Designing a nanobody against very short patch repair endonuclease

The target is very short patch repair endonuclease from Bacilli: MLDVMTEEQRRKNMRAIKSVSKLESIVTKVLWKEGFRFRRNSKKLEGKPDISIKKYKVVIFIDSCFFHRCPLHGNIPKTNHEFWKKKLERNQERDKEVNQYYERLNWNILRIWEHDVKNDIEDVVRAISTFIKESKVN

The starting nanobody, numbered sequentially along its chain, is: EVQLVESGGGLVQAGGSLRLFCAASGFTFSVYSMAWLRQAPGKRREWVALISYSGRTDYADSVKDRFTISRDNAKNTVSLQMNSLKPEDTAIYFCARYQGSFADLWGQGTQVTVSS

Folding the sequences together gives this model.
Amino acid sequence: MLDVMTEEQRRKNMRAIKSVSKLESIVTKVLWKEGFRFRRNSKKLEGKPDISIKKYKVVIFIDSCFFHRCPLHGNIPKTNHEFWKKKLERNQERDKEVNQYYERLNWNILRIWEHDVKNDIEDVVRAISTFIKESKVN
Amino acid sequence: EVQLVESGGGLVQAGGSLRLFCAASGFTFSVYSMAWLRQAPGKRREWVALISYSGRTDYADSVKDRFTISRDNAKNTVSLQMNSLKPEDTAIYFCARYQGSFADLWGQGTQVTVSS
Repeated sequence: MLDVMTEEQRRKNMRAIKSVSKLESIVTKVLWKEGFRFRRNSKKLEGKPDISIKKYKVVIFIDSCFFHRCPLHGNIPKTNHEFWKKKLERNQERDKEVNQYYERLNWNILRIWEHDVKNDIEDVVRAISTFIKESKVN
Repeated sequence: EVQLVESGGGLVQAGGSLRLFCAASGFTFSVYSMAWLRQAPGKRREWVALISYSGRTDYADSVKDRFTISRDNAKNTVSLQMNSLKPEDTAIYFCARYQGSFADLWGQGTQVTVSS
């Protein structure tokens, strides 16, 4: 019951994971070329942020639309609905806990949706750049 | 210091129009998605409209084609143009900042009352 998922749904989930990882790499390449220095995919920081800069207390997450239930694309699958509802709600609660963790430590946290990276990667880079620069001013 | 302040609410006749405003202060407004939500008497707070930091918009089906969300990053404001208002639109309207899938900052709300 808990693991009953259509083969089609499994394929969609795997494509979504691969897509986000690929888009993240493009974003980080552009940021690096622009002179930003950061750590990618930290395993030690709470929530395992995709981009972090400890010196400026910055963490940035690039969230998949499905697993983090973005407002535009975060529909709960009808097949095995109660399982997915519980799983996705648990993911959202974990995201909230991670956000609160960094807020209590006065870190600068930003979450970027995968759909924004897909739609306009230059806007995403500009937003991240602005965020990092403003975080340096204490 | 970090806050959202709504304004523009009031009493309006059915079929009329109203424009709500939300002023943001104390944070980097331009990198956040912003939304309007509403809460009618005895009902749960419901999503109305969202505008991403890049300007993409989305609307609840019940207000689509009648409401328009917009933002001005130079003035740190979000607005909601509400046309063809119905008594069912009567609610307290809240401006919210989204961080991921959660609203993590809310205004106090502004009352909109639509009389028949």

All structures and binding effects described here come from computation, not from measurement.

1. The first mutant is Gln99Met, in CDR3. The nanobody's Gln99 hydrogen-bonds to the backbone of target Ile109 and Arg111 and lies against Leu110 and Arg111. Predicted binding is about the same, so the starting design remains the parent sequence. Methionine gives up the hydrogen bonds but touches all three residues and the target's Asn99, while nanobody Arg97 gains a salt bridge to target Glu103. These gains may offset the loss.

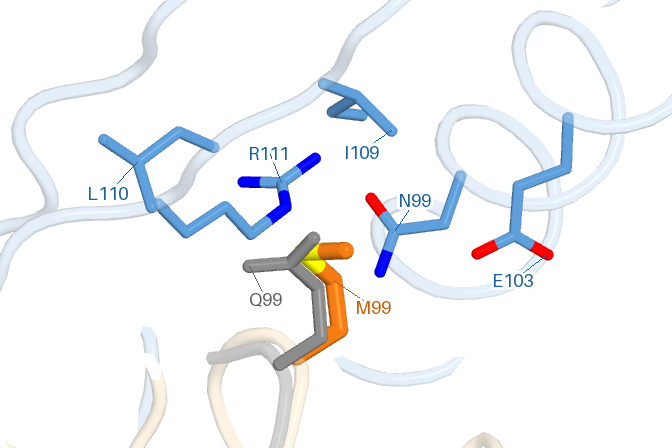
Gln99Met near target Ile109, Leu110 and Arg111, with the old side chain in gray, the new one in orange and target residues in blue. These views use one predicted model apiece and draw its polar contacts as dashes; the description keeps to bonds found in a majority of the models.

2. Thr28Asn changes a CDR1 threonine that touches and hydrogen-bonds to Glu134 on a target helix. The predicted effect is negative, and the substitution is dropped. No reliable binding arrangement emerges, so there are no contacts to explain the loss.

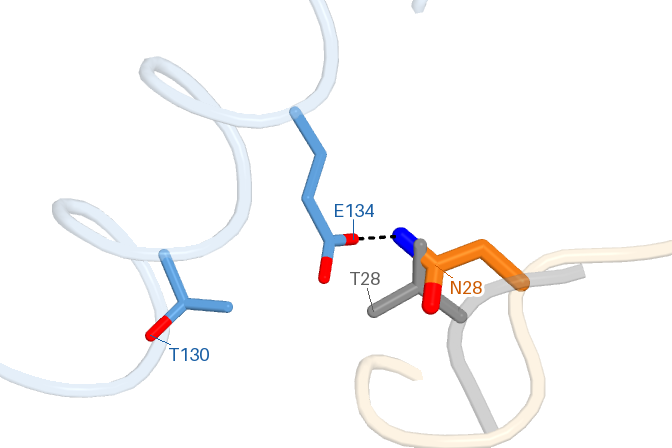
Thr28Asn with target Thr130 and Glu134.

3. In CDR2, Arg56Trp replaces a side chain that only grazes target Leu72 and Asn119. It is predicted to be tolerated, without displacing the parent sequence. Tryptophan rests on the target's Pro71 and Leu72, but nanobody Asp58 loses its contact with Leu72, so one contact may simply replace another.

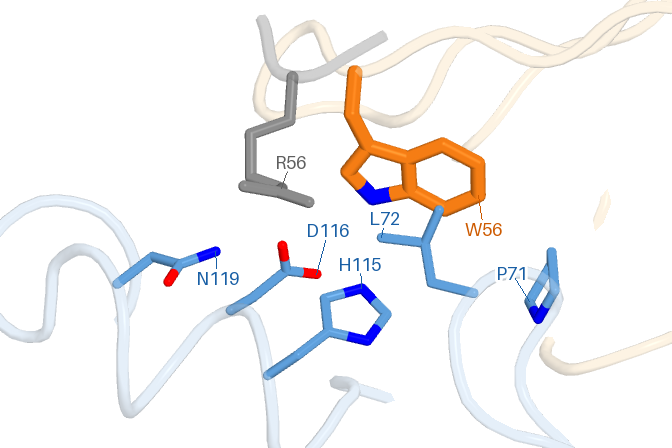
Arg56Trp beside target Pro71, Leu72 and Asn119.

4. Phe102Ile alters the CDR3 ring that lies along target Gln92, Asp95 and Lys96. The modelled interaction is essentially unchanged, and phenylalanine stays. Isoleucine reaches only Lys96, which suggests that a smaller hydrophobic group against the lysine's carbon chain is enough.

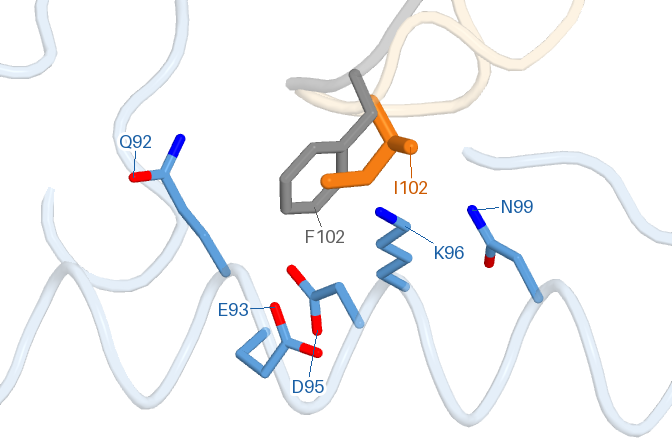
Phe102Ile against target Gln92, Asp95 and Lys96.

5. Thr28Ala removes the hydroxyl that hydrogen-bonds to target Glu134. The predicted effect is neutral, leaving the parent sequence as it is. Alanine still touches Glu134, so the hydrogen bond appears dispensable.

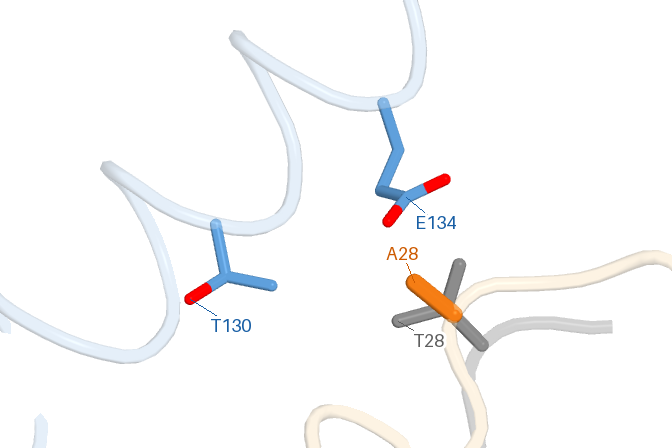
Thr28Ala with target Thr130 and Glu134.

6. Gly100Ala adds a methyl group in CDR3, where glycine only brushes target Arg111 and Trp113. Predicted binding is stronger, and this mutant becomes the parent sequence. Alanine sits against both residues, and its backbone hydrogen-bonds to Trp113. Among other shifts, nanobody Arg97 pairs with target Glu103. The methyl probably fills a small gap and may also restrain the loop, since alanine allows fewer backbone conformations than glycine.

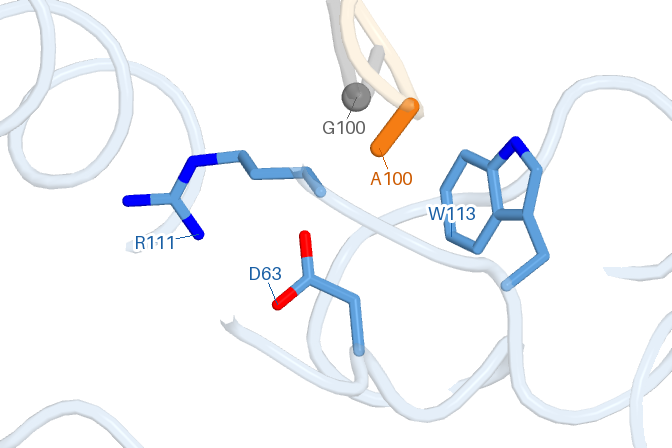
Gly100Ala beside target Arg111 and Trp113.

7. Tyr53Pro/Ala100Tyr changes two loops. In CDR2, Tyr53 covers target Ile112, Asp116, Asp123 and Ala127 and hydrogen-bonds to Asp116, while Ala100 meets Arg111 and Trp113. The modelled interaction gets much weaker, and neither substitution is kept. The complex cannot be modelled with confidence. Proline removes a broad ring and constrains the backbone, and tyrosine may crowd position 100, but either or both could be responsible.

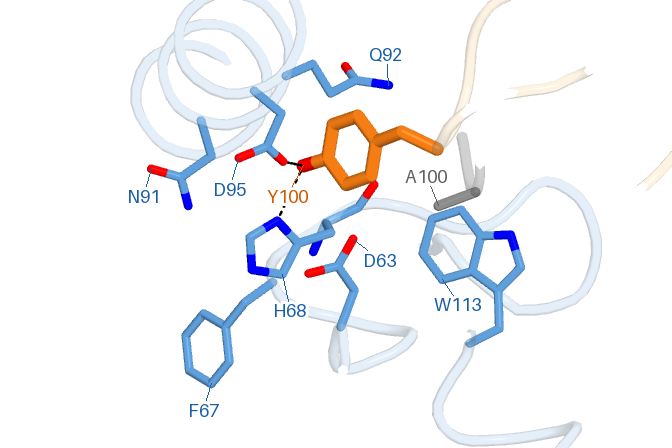
The Ala100Tyr substitution among target Asp63, Phe67, His68, Gln92 and Trp113.

8. Tyr53His/Ser101Asp replaces the same tyrosine along with CDR3 Ser101, which touches target Trp113 and hydrogen-bonds to the backbone of His68. The pair is expected to hurt badly and is discarded. Again, no dependable arrangement is found. Histidine is smaller and more polar than tyrosine, and aspartate brings charge toward an already acidic surface, though their effects cannot be separated.

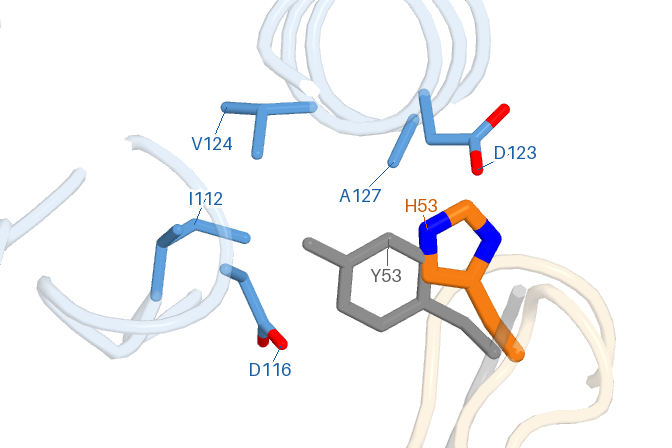
Tyr53His, laid onto the parent sequence's pose, with target Ile112, Asp116, Asp123, Val124 and Ala127.

9. Ser33Asp/Tyr53Phe combines a change at a CDR1 serine that has no lasting target contact with removal of the tyrosine hydroxyl that bonds to target Asp116. The predicted effect is strongly positive, and both substitutions enter the parent sequence. Phe53 lies on target Asp116, Asp123, Val124 and Ala127, where a nonpolar ring may suit the valine and alanine. Asp33 sits near the like-charged Asp116, which would normally be unfavorable, and the nanobody's Arg97 loses its salt bridge. The contacts do not fully explain the gain, and neither substitution can be credited alone.

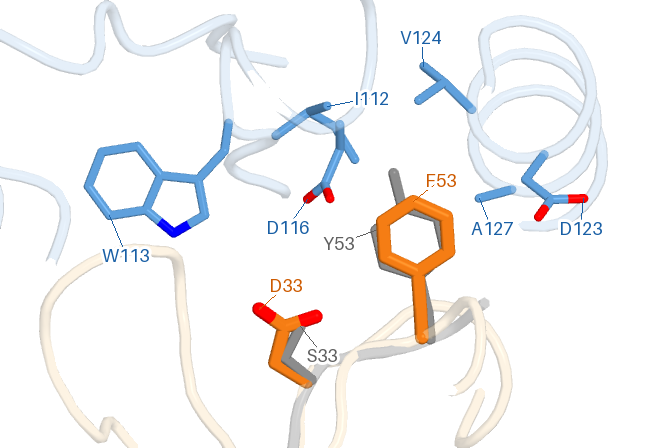
Ser33Asp/Tyr53Phe near target Trp113, Asp116, Asp123, Val124 and Ala127.

10. Phe102Asn puts a small amide in place of the ring that now touches target Asp95, Lys96, Asn99 and Arg111. It is predicted to be damaging, so Phe102 remains. Asparagine keeps the Lys96 contact and hydrogen-bonds to the backbone of target Gln92. Since isoleucine is tolerated here, the likely problem is lost hydrophobic character, for which new polar contacts do not compensate.

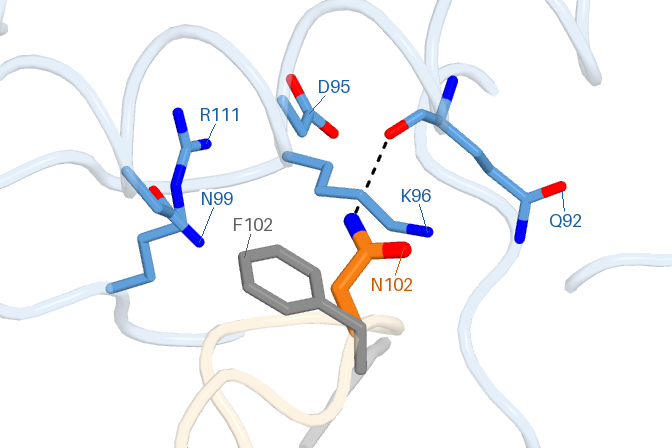
Phe102Asn with target Gln92, Asp95, Lys96, Asn99 and Arg111.

11. Tyr98Arg changes a CDR3 residue with no persistent target contact. The substitution is expected to help and is carried forward. Arginine makes no persistent contact either, but its surroundings shift: nanobody Tyr32 hydrogen-bonds to the backbone of target Ile109, Leu50 meets Pro71, and Arg97 regains Glu103. Meanwhile, nanobody Ala100 and Ser101 lose their packing against target Trp113. The benefit is presumably indirect, perhaps through loop shape or added positive charge.

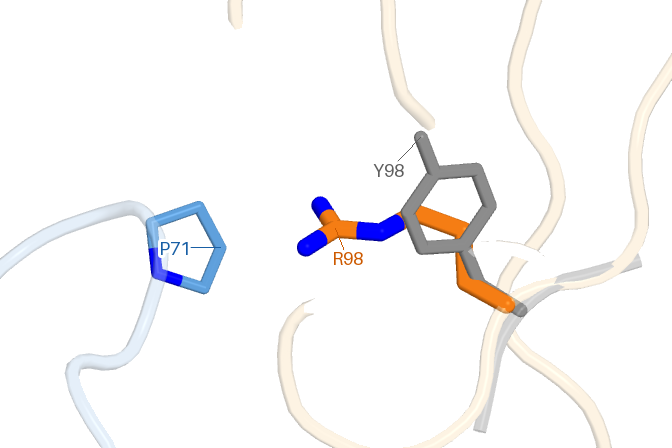
Tyr98Arg with target Pro71.

12. Phe102Asn is tried on the updated parent sequence, whose ring rests on target Asp95, Lys96 and Asn99. Predicted binding is weaker, and the mutant is set aside. Asparagine bonds to the backbone of target Gln92 but loses all three packing contacts. Seeing the same outcome in two backgrounds supports a preference for a hydrophobic side chain.

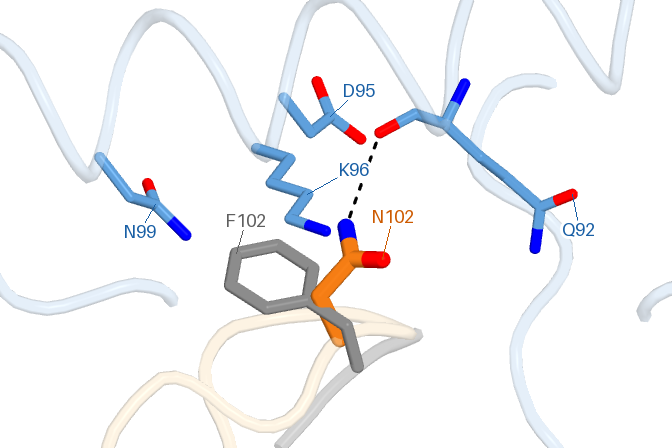
Phe102Asn with target Gln92, Asp95, Lys96 and Asn99.

13. Leu50Gly removes the CDR2 side chain that touches target Pro71. The modelled interaction gets stronger, making this mutant the parent sequence. Glycine has no regular target contact, but nanobody Ala100 returns to target Trp113. Removing bulk may let the loops settle more closely, although the contacts offer little direct explanation.

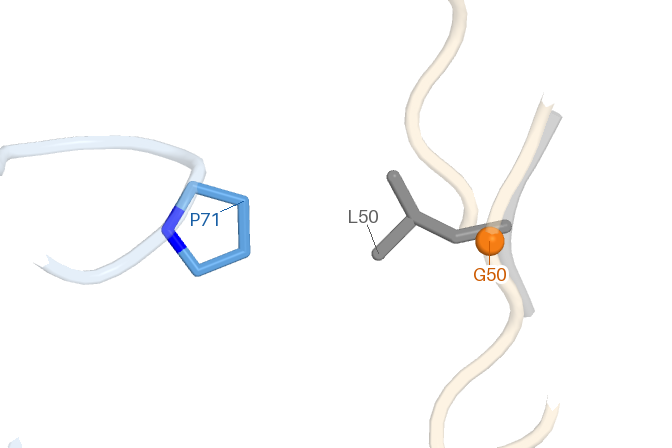
Leu50Gly opposite target Pro71.

14. Val31Thr/Ser52Thr introduces two threonines. In CDR1, Val31 nestles against target Ala127, Thr130 and Phe131, while CDR2 Ser52 scarcely reaches Asp116. The pair is predicted to be very damaging and is not retained. Thr31 keeps the same neighbors, Thr52 makes no stable contact, and nanobody Tyr32 loses its packing on target Leu110. A hydroxyl may be costly on the largely nonpolar patch at position 31, or an extra methyl at 52 may disturb the loop. This mutant cannot distinguish the two.

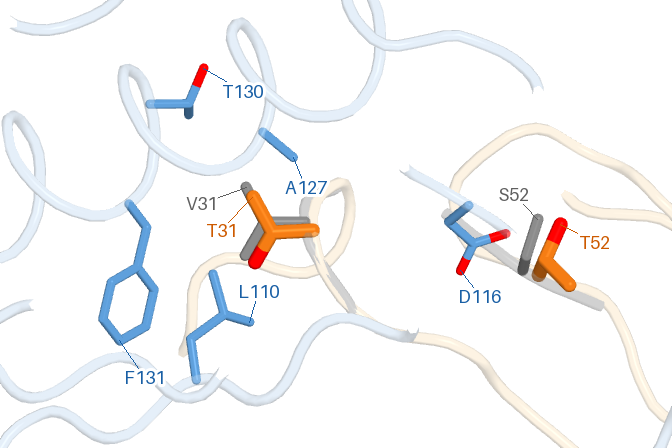
Val31Thr/Ser52Thr with target Leu110, Asp116, Ala127, Thr130 and Phe131.

15. Ser54Gly trims a CDR2 serine that leans on target Asp123. Predicted binding hardly changes, and serine is retained. Glycine only skims Asp123, while nanobody Arg56 gains a salt bridge to target Asp116 and a contact with Asn119. The serine's contact seems minor or easily replaced.

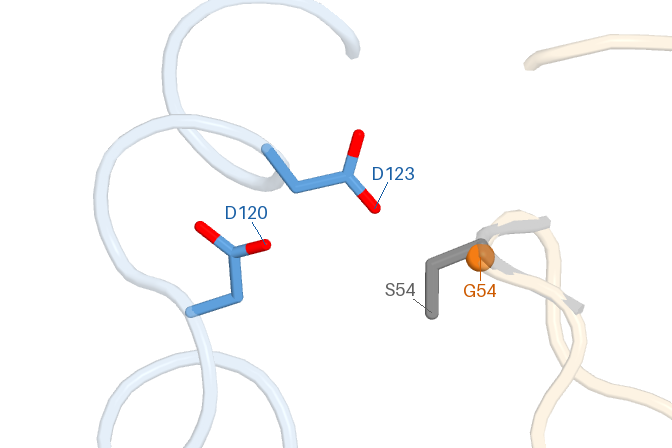
Ser54Gly near target Asp120 and Asp123.

16. Thr28Arg places a long, positive side chain where threonine touches target Glu134. The predicted effect is negative, so the parent sequence stands. Arginine keeps that contact and adds a salt bridge to Glu134, which leaves the loss unexplained by contacts alone. An exposed ion pair may not repay the cost of ordering a flexible side chain.

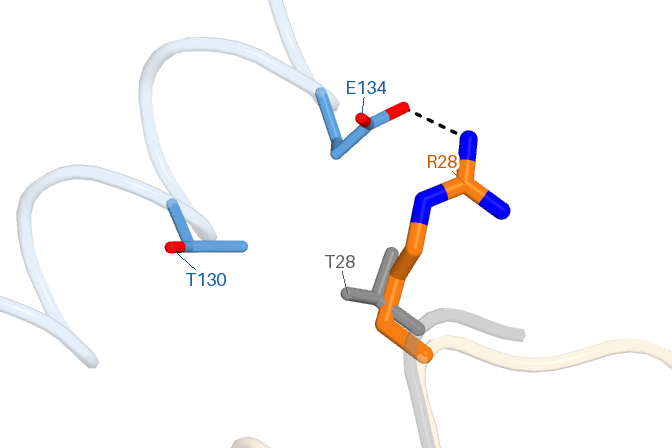
Thr28Arg with target Thr130 and Glu134.

17. Thr28Asp puts a negative charge at the same contact with target Glu134. Predicted binding is far weaker, and threonine stays. No trustworthy arrangement is obtained. Repulsion from the glutamate may contribute, but because asparagine and arginine also hurt while alanine is tolerated, the broader preference seems to be for a small, uncharged residue.

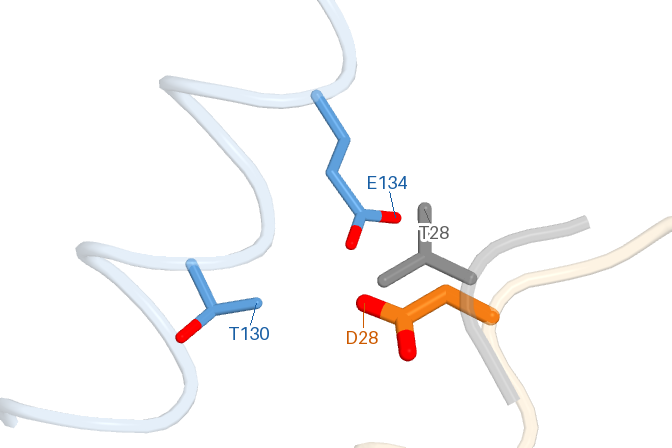
Thr28Asp with target Thr130 and Glu134.

The best design is mutant 13, which carries Ser33Asp/Leu50Gly/Tyr53Phe/Tyr98Arg/Gly100Ala. Its interface is modelled with confidence, and its predicted binding is much stronger than that of the starting nanobody.

Its sequence is: EVQLVESGGGLVQAGGSLRLFCAASGFTFSVYDMAWLRQAPGKRREWVAGISFSGRTDYADSVKDRFTISRDNAKNTVSLQMNSLKPEDTAIYFCARRQASFADLWGQGTQVTVSS

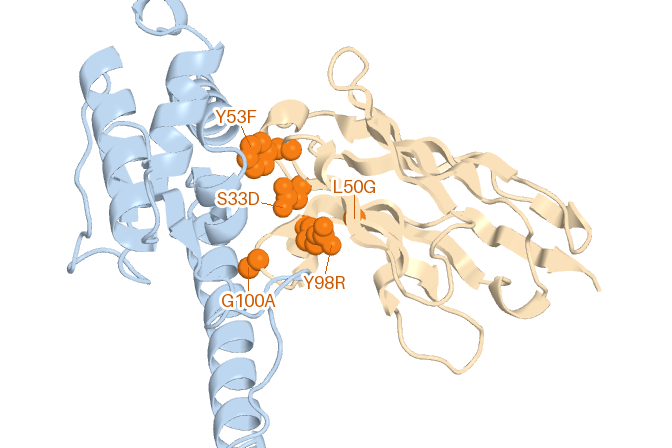
The final complex, with the target in pale blue, the nanobody in pale orange and side chains that differ from the start as orange spheres.

The predictions favor a binder that covers the target's helical patch from Asp123 to Phe131 with nonpolar groups, here Phe53 and Val31, although neither position is tested alone. Along the neighboring target strand, nanobody Tyr32 and Gln99 hydrogen-bond to the backbone, with methionine an acceptable substitute at 99, and alanine is preferred to glycine at 100, beside target Trp113. Nanobody position 102 needs a hydrophobic side chain against target Lys96, and position 28 a small, uncharged one beside Glu134.

Nanobody Arg56 and Arg97 pair with target Asp120 and Glu103, but positions 54 and 56 appear forgiving. Gly50 and Arg98 are favored without touching the target, while the contribution of Asp33 remains unresolved. The predictions argue against asparagine at 102, against asparagine, arginine or aspartate at 28, and against the pairs Tyr53Pro/Ala100Tyr, Tyr53His/Ser101Asp and Val31Thr/Ser52Thr. Overall, they favor close nonpolar fit more consistently than an added hydrogen bond or salt bridge.